# Nanobody substitutions against a Ruminococcus DUF370 protein

The target, a DUF370 domain-containing protein from unclassified Ruminococcus: MYLHIGSDHIVMTKDIVGIFNIERTSVSEDTKNYLRSAAARGHEVSCTDDIPRSFIVTFDKINLDEKVHISRISPSTIEKRINNR

The starting nanobody, numbered sequentially along its chain: QVQLVESGGGLVQPGGSLRLSCAASGSIYGLYVMGWYRQAPGKQRELVAHILRGGLTEYADSVKGRFTISRDNAKNTVYLQMNSLKPEDTAVYYCNEPGPGRIGDFIFIRGGLESWGQGTQVTVSS

Folding the sequences together gives this model.
Amino acid sequence: MYLHIGSDHIVMTKDIVGIFNIERTSVSEDTKNYLRSAAARGHEVSCTDDIPRSFIVTFDKINLDEKVHISRISPSTIEKRINNR
Amino acid sequence: QVQLVESGGGLVQPGGSLRLSCAASGSIYGLYVMGWYRQAPGKQRELVAHILRGGLTEYADSVKGRFTISRDNAKNTVYLQMNSLKPEDTAVYYCNEPGPGRIGDFIFIRGGLESWGQGTQVTVSS
């Protein structure tokens, strides 16, 4: 099953590891470093031009590929969409 | 099937250090995120730290600045470096994959292993 996460970006639900909230919480230095590292390696996908509210982490078992998807959609909305809501 | 073997525990004085290891073997299912848990006598098992395969970490407030979680994906091994140990850190330490749910700023969607390893005892006493 596919999940739309902003603009024309989709991910497969089976690949989703988790969703990180960045709208309401101070983003730690560890998290900033993780995002910078992902971007530097080409493993970050920006799914919005707007102020981001979340990032979704996916892992592709075939390619052993962890990616970060920056989204304007709130973590709770993404969670509802994964749970068929 | 994933099998988990914790090691590296022991008896240390307050202020001491220990390095725990968790070797995972078998299927690679459930290795997206790994966590260290601890359980003191009479208490519920609690998540102390977690790490995603790509290195994103979070810590419980009680261990921030003292504990460091790391992983070696080639060896399917997760480590917990514990510094400045306190008597309150005395517990059996387990590694496992966090299940679905909210932990801090993260909502885990997949994961959870049904079986636990034997754990490794950490005892901090003068």

All structures and binding changes here are computed predictions, not measurements.

## Round 1: Leu56 to Glu

Problem: Does Leu56 to Glu, in the binder's CDR2, leave binding intact?

Solution: No, it is predicted to impair binding. Leucine rests against target Thr31, Tyr34 and Phe55, whereas glutamate offers just a hydrogen bond to Thr31. A charged group probably suits this largely aromatic patch poorly. The starting nanobody remains the best design so far.

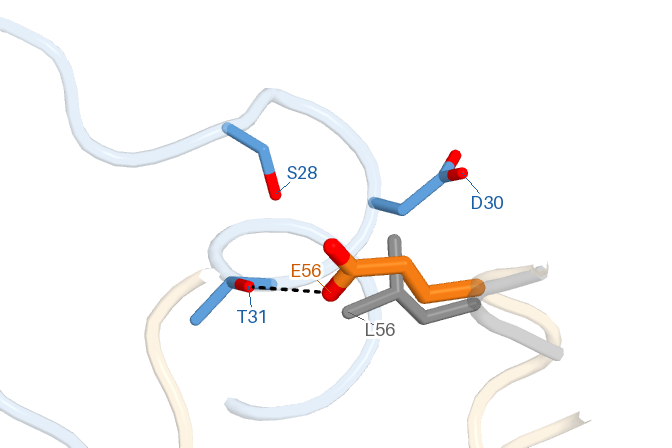
Leu56 to Glu near target Ser28, Asp30 and Thr31, with the old binder overlaid on the new pose (old side chain gray, new orange, target blue). These views use one predicted model apiece and draw its polar contacts as dashes; only those that persist from model to model count as bonds in the text.

## Round 2: Arg53 to Gly, Leu56 to Trp, Arg110 to Lys

Problem: Should this trio be considered a gain-of-binding variant?

Solution: No, it is predicted to lose binding and is dropped. Gly53 gives up arginine's contact with target Phe59, and Trp56 reaches target Phe20 and Asp30 but leaves Thr31 and Phe55. In CDR3, Lys110 loses a hydrogen bond to the backbone of target Lys14. Any of these could contribute.

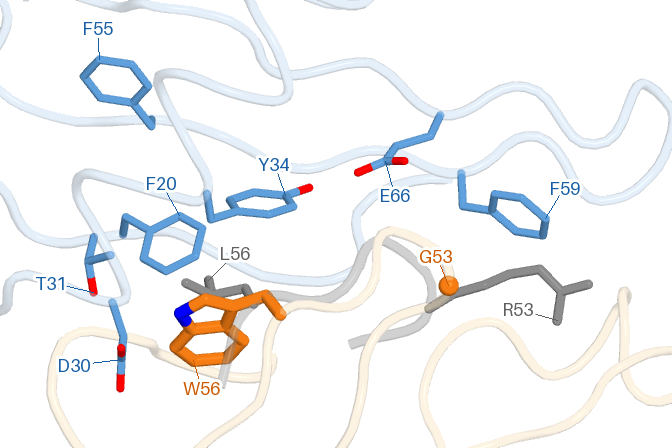
Leu56 to Trp and Arg53 to Gly, with target Phe20, Tyr34, Phe55 and Phe59.

## Round 3: Asp105 to Asn

Problem: Any binding penalty from Asp105 to Asn in CDR3?

Solution: None; the prediction is a bonus. Asparagine keeps the contact with target Phe20 and the backbone pairing with Asn21, and adds a hydrogen bond to Thr25. The neutral amide can donate hydrogen bonds, unlike aspartate, which may explain the gain. This becomes the best design so far.

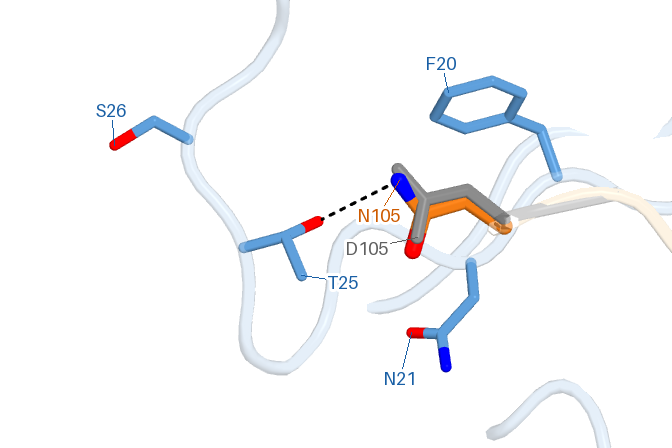
Asp105 to Asn beside target Phe20, Asn21 and Thr25.

## Round 4: Leu56 to Trp

Problem: In which direction does Leu56 to Trp, on its own, shift affinity?

Solution: Downward; predicted affinity drops. Tryptophan adds contact with target Asp30 and a hydrogen bond to Thr31, but loses Phe55, while binder Leu52 parts from target Val57. The large ring seems to fit less well, so leucine stays.

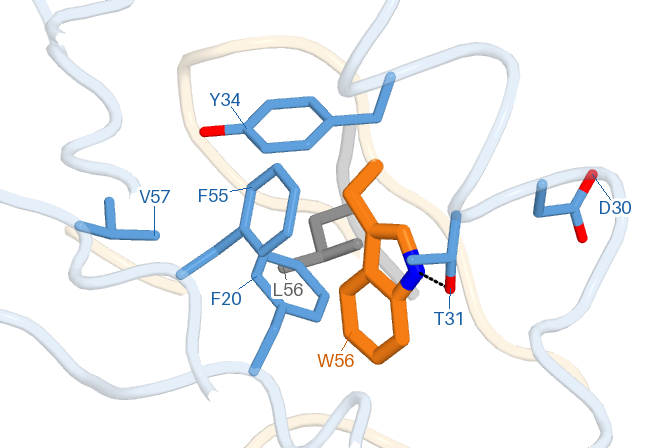
Leu56 to Trp among target Phe20, Asp30, Thr31, Tyr34 and Phe55.

## Round 5: Phe106 to Gln, Ile107 to Ala

Problem: Consider this CDR3 pair. Does it raise, lower or preserve binding?

Solution: It lowers predicted binding sharply and is discarded. Phe106 covers the target strand from Val17 to Phe20, while glutamine touches only Phe20. Ala107 keeps the backbone bond to target Ile19 but no longer reaches Pro75 and Glu79 on the helix. Lost hydrophobic burial at either site is a likely cause.

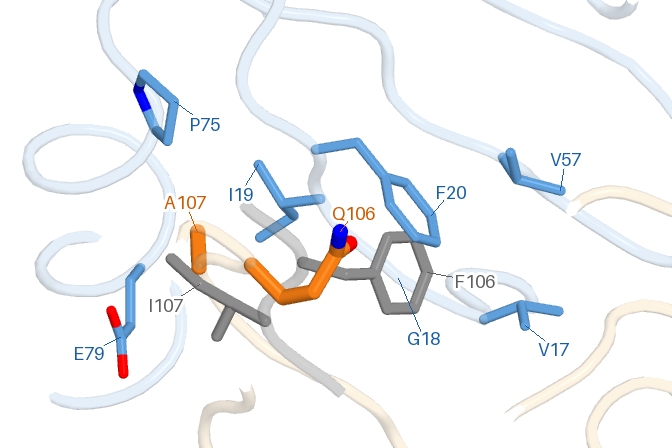
Phe106 to Gln and Ile107 to Ala, with target Val17 to Phe20, Pro75 and Glu79.

## Round 6: Gly55 to Asp, Arg110 to Leu

Problem: Would you expect these substitutions to destabilise the complex?

Solution: Yes, the modelled complex is greatly destabilised, and neither is kept. Binder Gly55 grazes target Tyr34, whereas aspartate finds no lasting partner. Leu110 trades a hydrogen bond to target Lys14 for backbone pairing with Val17. Replacing a flexible glycine may strain CDR2, but the two effects cannot be separated.

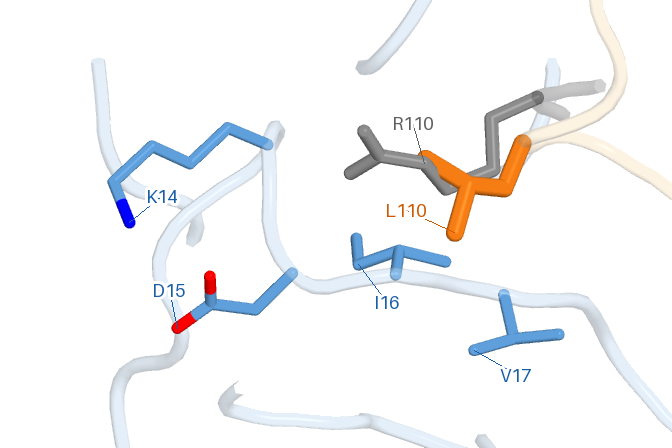
Arg110 to Leu beside target Lys14 to Val17.

## Round 7: Tyr32 to Pro, Phe108 to Leu

Problem: Do Tyr32 to Pro in CDR1 and Phe108 to Leu in CDR3 leave binding intact?

Solution: Yes, and they are predicted to improve it. Proline touches target Val17 and Phe59 as tyrosine does, and residue 108 stays peripheral. Elsewhere, binder Arg53 gains a hydrogen bond to the backbone of target Leu64, and Phe106 reaches target Val57. The benefit may be indirect, and neither substitution alone can claim it. Both join the best design so far.

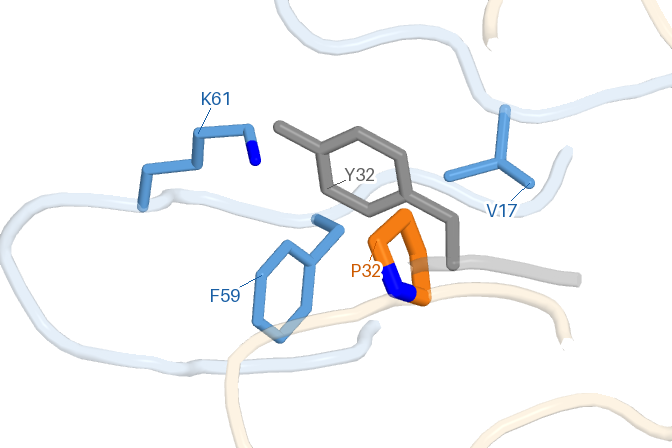
Tyr32 to Pro near target Val17, Phe59 and Lys61.

## Round 8: Gly99 to Ser, Arg110 to Glu

Problem: Does this CDR3 pair count as a gain-of-binding variant?

Solution: No, its predicted effect is neutral. Residue 99 has no stable target contact either way. Arg110 lies against target Lys14, while glutamate only brushes Lys14, Ile16 and Val17, so reversing the charge yields no salt bridge. The round 7 design stands.

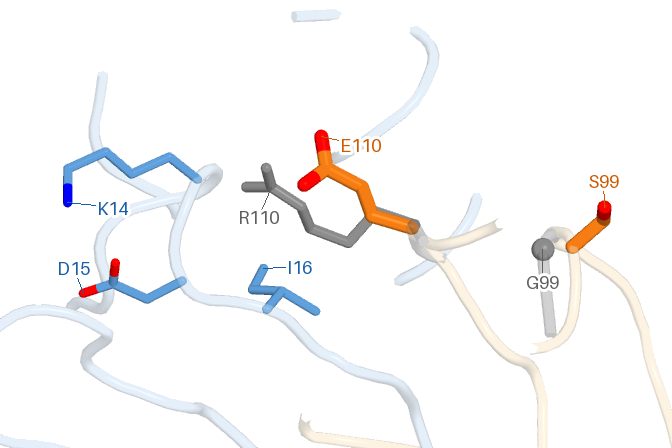
Arg110 to Glu and Gly99 to Ser, with target Lys14, Asp15 and Ile16.

## Round 9: Ile103 to Leu

Problem: Is there a binding penalty for Ile103 to Leu in CDR3?

Solution: None is predicted, and no bonus either. Neither side chain holds a contact with the target, which probably makes this conservative swap immaterial. Isoleucine stays.

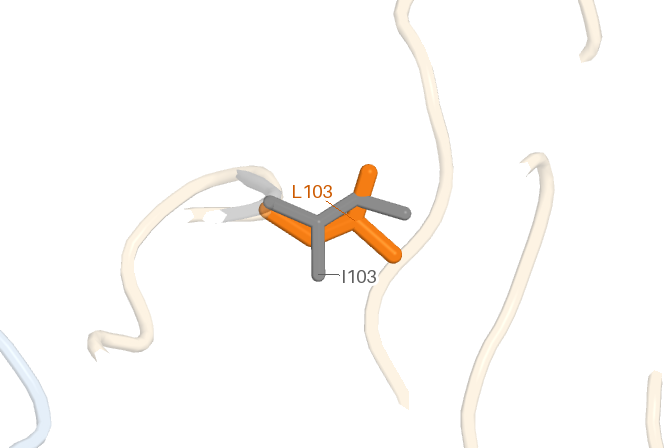
Ile103 to Leu, with no target residue near enough to draw.

## Round 10: Arg53 to Leu, Asn105 to Tyr, Ile109 to Trp

Problem: Which way do these substitutions move affinity?

Solution: Downward; predicted affinity falls steeply, and all are dropped. Leu53 exchanges target Leu64 for Glu66, and Tyr105 adds contact with target Thr25. Ile109 nestles among target Ile16, Val17, Ile19 and Ile82, whereas tryptophan loses the Val17 packing and extends to polar Glu79 and Asn83. It may be too bulky, though it is not tested alone.

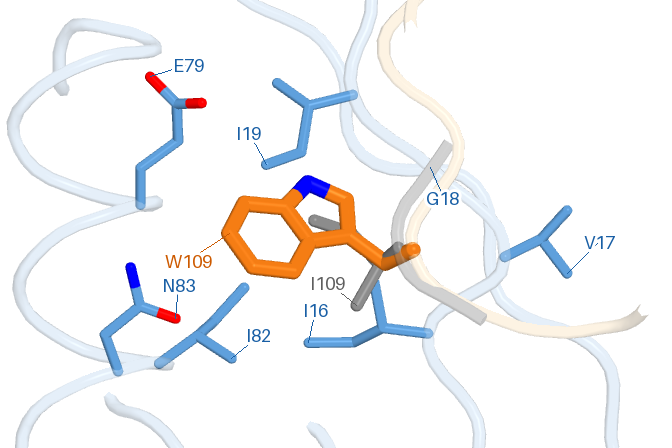
Ile109 to Trp among target Ile16, Ile19, Glu79, Ile82 and Asn83.

## Round 11: Val33 to Asn, Gly99 to Ser, Arg110 to Glu

Problem: Consider these three together. Is binding raised, lowered or preserved?

Solution: Predicted binding rises, making this the best design so far. Glu110 leaves target Lys14 to pair with the backbone of Val17, and binder Asn105 recovers its hydrogen bond to target Thr25. Ser99 stays off the interface. Only Val33 to Asn, in CDR1, separates this from round 8, so it matters in this combination. Yet it merely skims target Val17, as valine does, so its own contacts do not explain why.

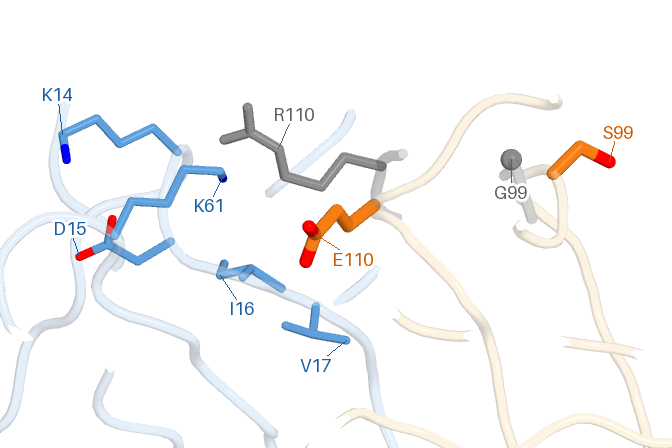
Arg110 to Glu and Gly99 to Ser, with target Lys14, Ile16, Val17 and Lys61.

## Round 12: Leu56 to Arg, Thr57 to Phe, Asn105 to Ser

Problem: Would you expect this set to destabilise the complex?

Solution: Yes, the prediction is severe destabilisation, and the set is discarded. The variant cannot be placed reliably on the target, so its contacts are unknown. Losing Leu56's hydrophobic fit or Asn105's bond to target Thr25 could matter; Thr57 only grazes target Asp30 beforehand.

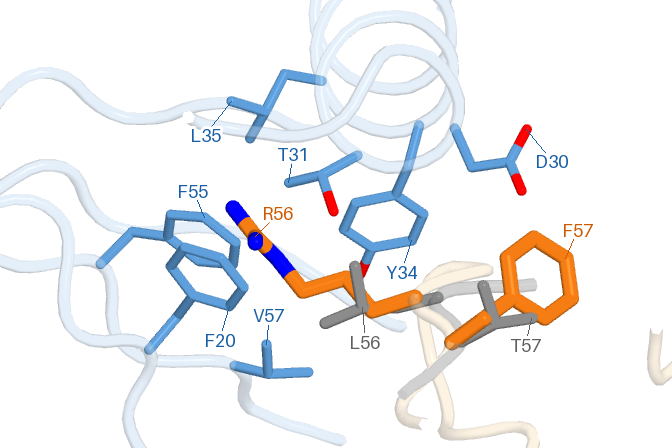
Leu56 to Arg and Thr57 to Phe overlaid on the earlier design's pose, near target Asp30, Thr31, Tyr34 and Phe55.

## Round 13: Leu56 to Val

Problem: Does binding survive Leu56 to Val intact?

Solution: No, predicted binding is badly impaired. Valine touches target Phe20 and Tyr34 but loses Thr31 and Phe55. It is one carbon shorter and branches nearer the backbone, so hydrophobicity alone appears insufficient. Leucine stays.

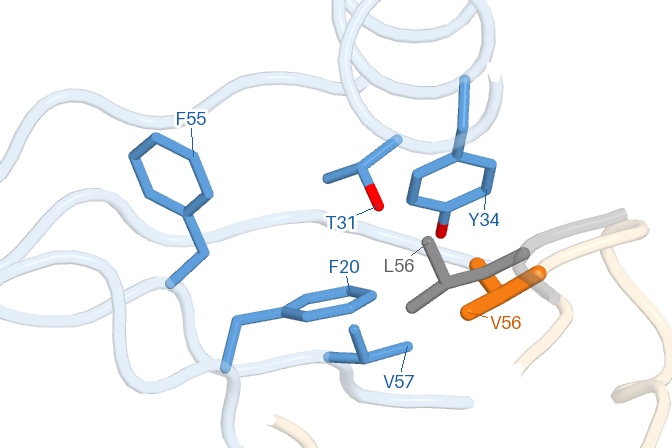
Leu56 to Val among target Phe20, Thr31, Tyr34 and Phe55.

## Round 14: Arg53 to Ile

Problem: Is Arg53 to Ile, in CDR2, a gain-of-binding variant?

Solution: No, it is predicted to lose binding, so arginine remains. Isoleucine keeps target Phe59 and adds Glu66, but puts a nonpolar group beside that acid. The binder also loses hydrogen bonds from Asn105 to target Thr25 and from Glu110 to target Val17, suggesting a wider shift.

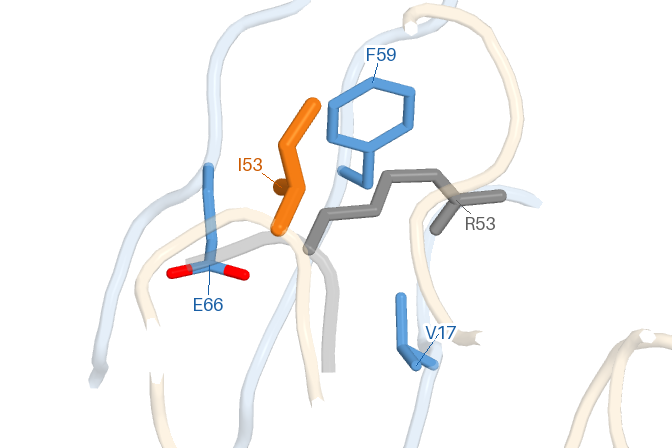
Arg53 to Ile near target Val17, Phe59 and Glu66.

## Round 15: Leu52 to Phe, Asn105 to Gly

Problem: Any binding penalty from this pair?

Solution: Yes, a heavy predicted penalty, and neither is adopted. In CDR2, Phe52 touches target Val17 and Val57 just as leucine does. Gly105 keeps the backbone pairing with target Asn21 but loses Phe20 and Thr25, and binder Phe106 slips off target Gly18 and Val57. Crowding at 52 or flexibility at 105 could be responsible.

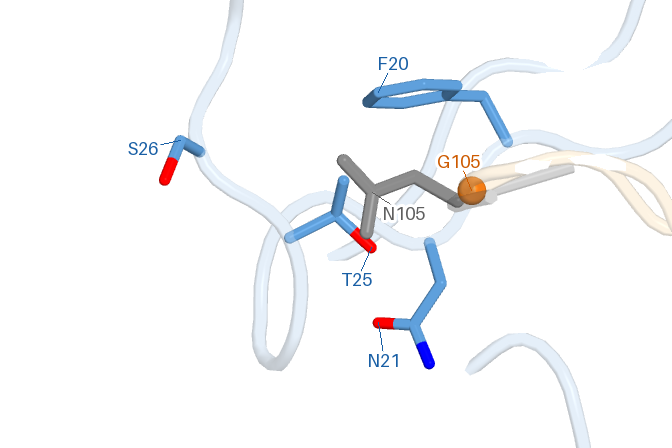
Asn105 to Gly beside target Phe20, Asn21 and Thr25.

## Round 16: Thr57 to Glu, Phe106 to Trp

Problem: Predict the direction in which these substitutions shift affinity.

Solution: Downward; computed affinity drops markedly, so both are left behind. Trp106 retains phenylalanine's partners and adds target Phe55, while Glu57 places a negative charge near target Asp30. Repulsion is plausible, but strain from the larger ring cannot be excluded.

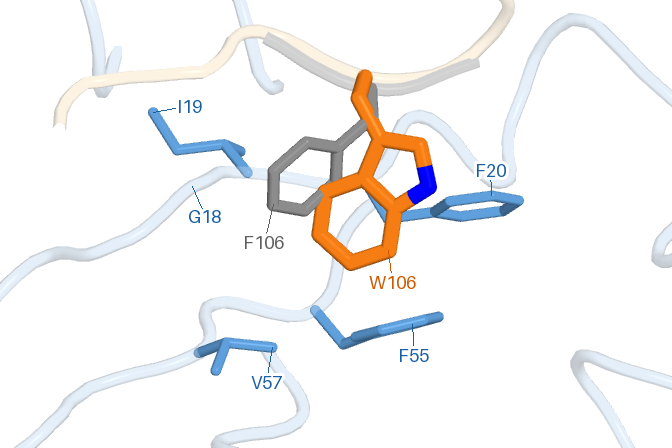
Phe106 to Trp against target Gly18, Ile19, Phe20, Phe55 and Val57.

## Round 17: Leu56 to Tyr, Glu110 to Thr

Problem: Does this combination raise, lower or preserve binding?

Solution: It lowers predicted binding substantially and is dropped. Tyr56 resembles tryptophan, hydrogen-bonding to target Thr31 while losing Phe55. Thr110 keeps the backbone pairing with target Val17 and adds a bond to the backbone of Ile16. Earlier rounds cast suspicion on position 56, though this pair does not isolate it.

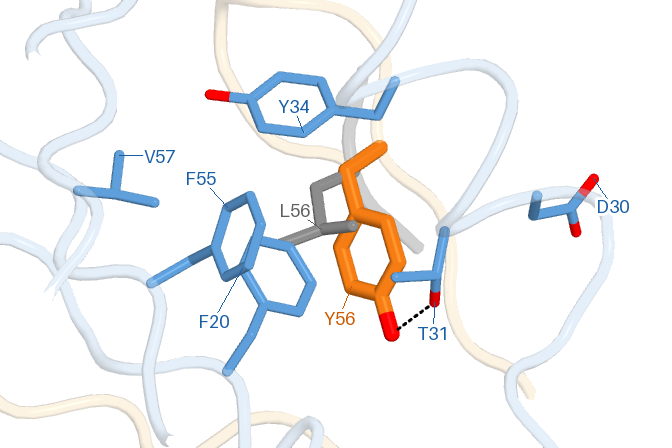
Leu56 to Tyr among target Phe20, Asp30, Thr31, Tyr34 and Phe55.

## What this target wants from a binder

The overall best is the round 11 design: QVQLVESGGGLVQPGGSLRLSCAASGSIYGLPNMGWYRQAPGKQRELVAHILRGGLTEYADSVKGRFTISRDNAKNTVYLQMNSLKPEDTAVYYCNEPSPGRIGNFILIEGGLESWGQGTQVTVSS

It carries Tyr32 to Pro, Val33 to Asn, Gly99 to Ser, Asp105 to Asn, Phe108 to Leu and Arg110 to Glu. It has a confidently modelled interface and is predicted to bind far better than the start.

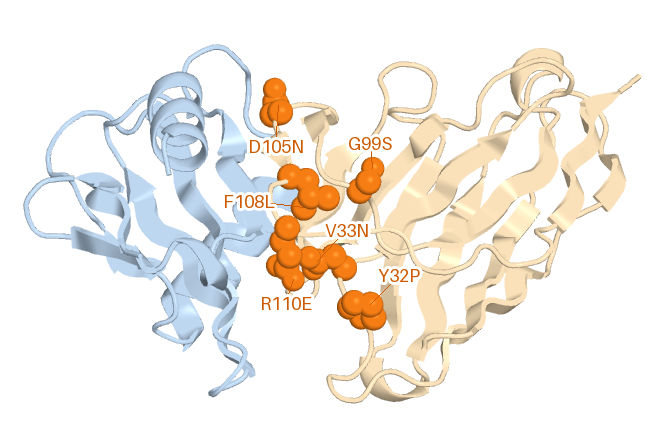
The final complex, with the target pale blue, the binder pale orange and side chains differing from the start as orange spheres.

The predictions favor a CDR3 that pairs with the target's strand, through backbone bonds from binder residues 105, 107, 109 and 110 to target Asn21, Ile19 and Val17. Asparagine at 105 adds a bond to target Thr25, and Arg102 forms a salt bridge with target Glu79. Hydrophobic Phe106, Ile107 and Ile109 appear worth keeping, although they change only alongside other substitutions.

In CDR2, the predictions favor Leu56 against target Thr31, Tyr34 and Phe55; every reliably modelled replacement loses Phe55. They also favor keeping Arg53 against target Phe59, with Leu52 on target Val17 and Val57 and the Gly54 backbone bonded to target Glu66.

They argue against charged, shorter or aromatic residues at 56 and, less certainly, against acids at binder positions 55 and 57 or extra bulk at 52, 106 and 109. Added contacts do not make up for a side chain that fits poorly in these models.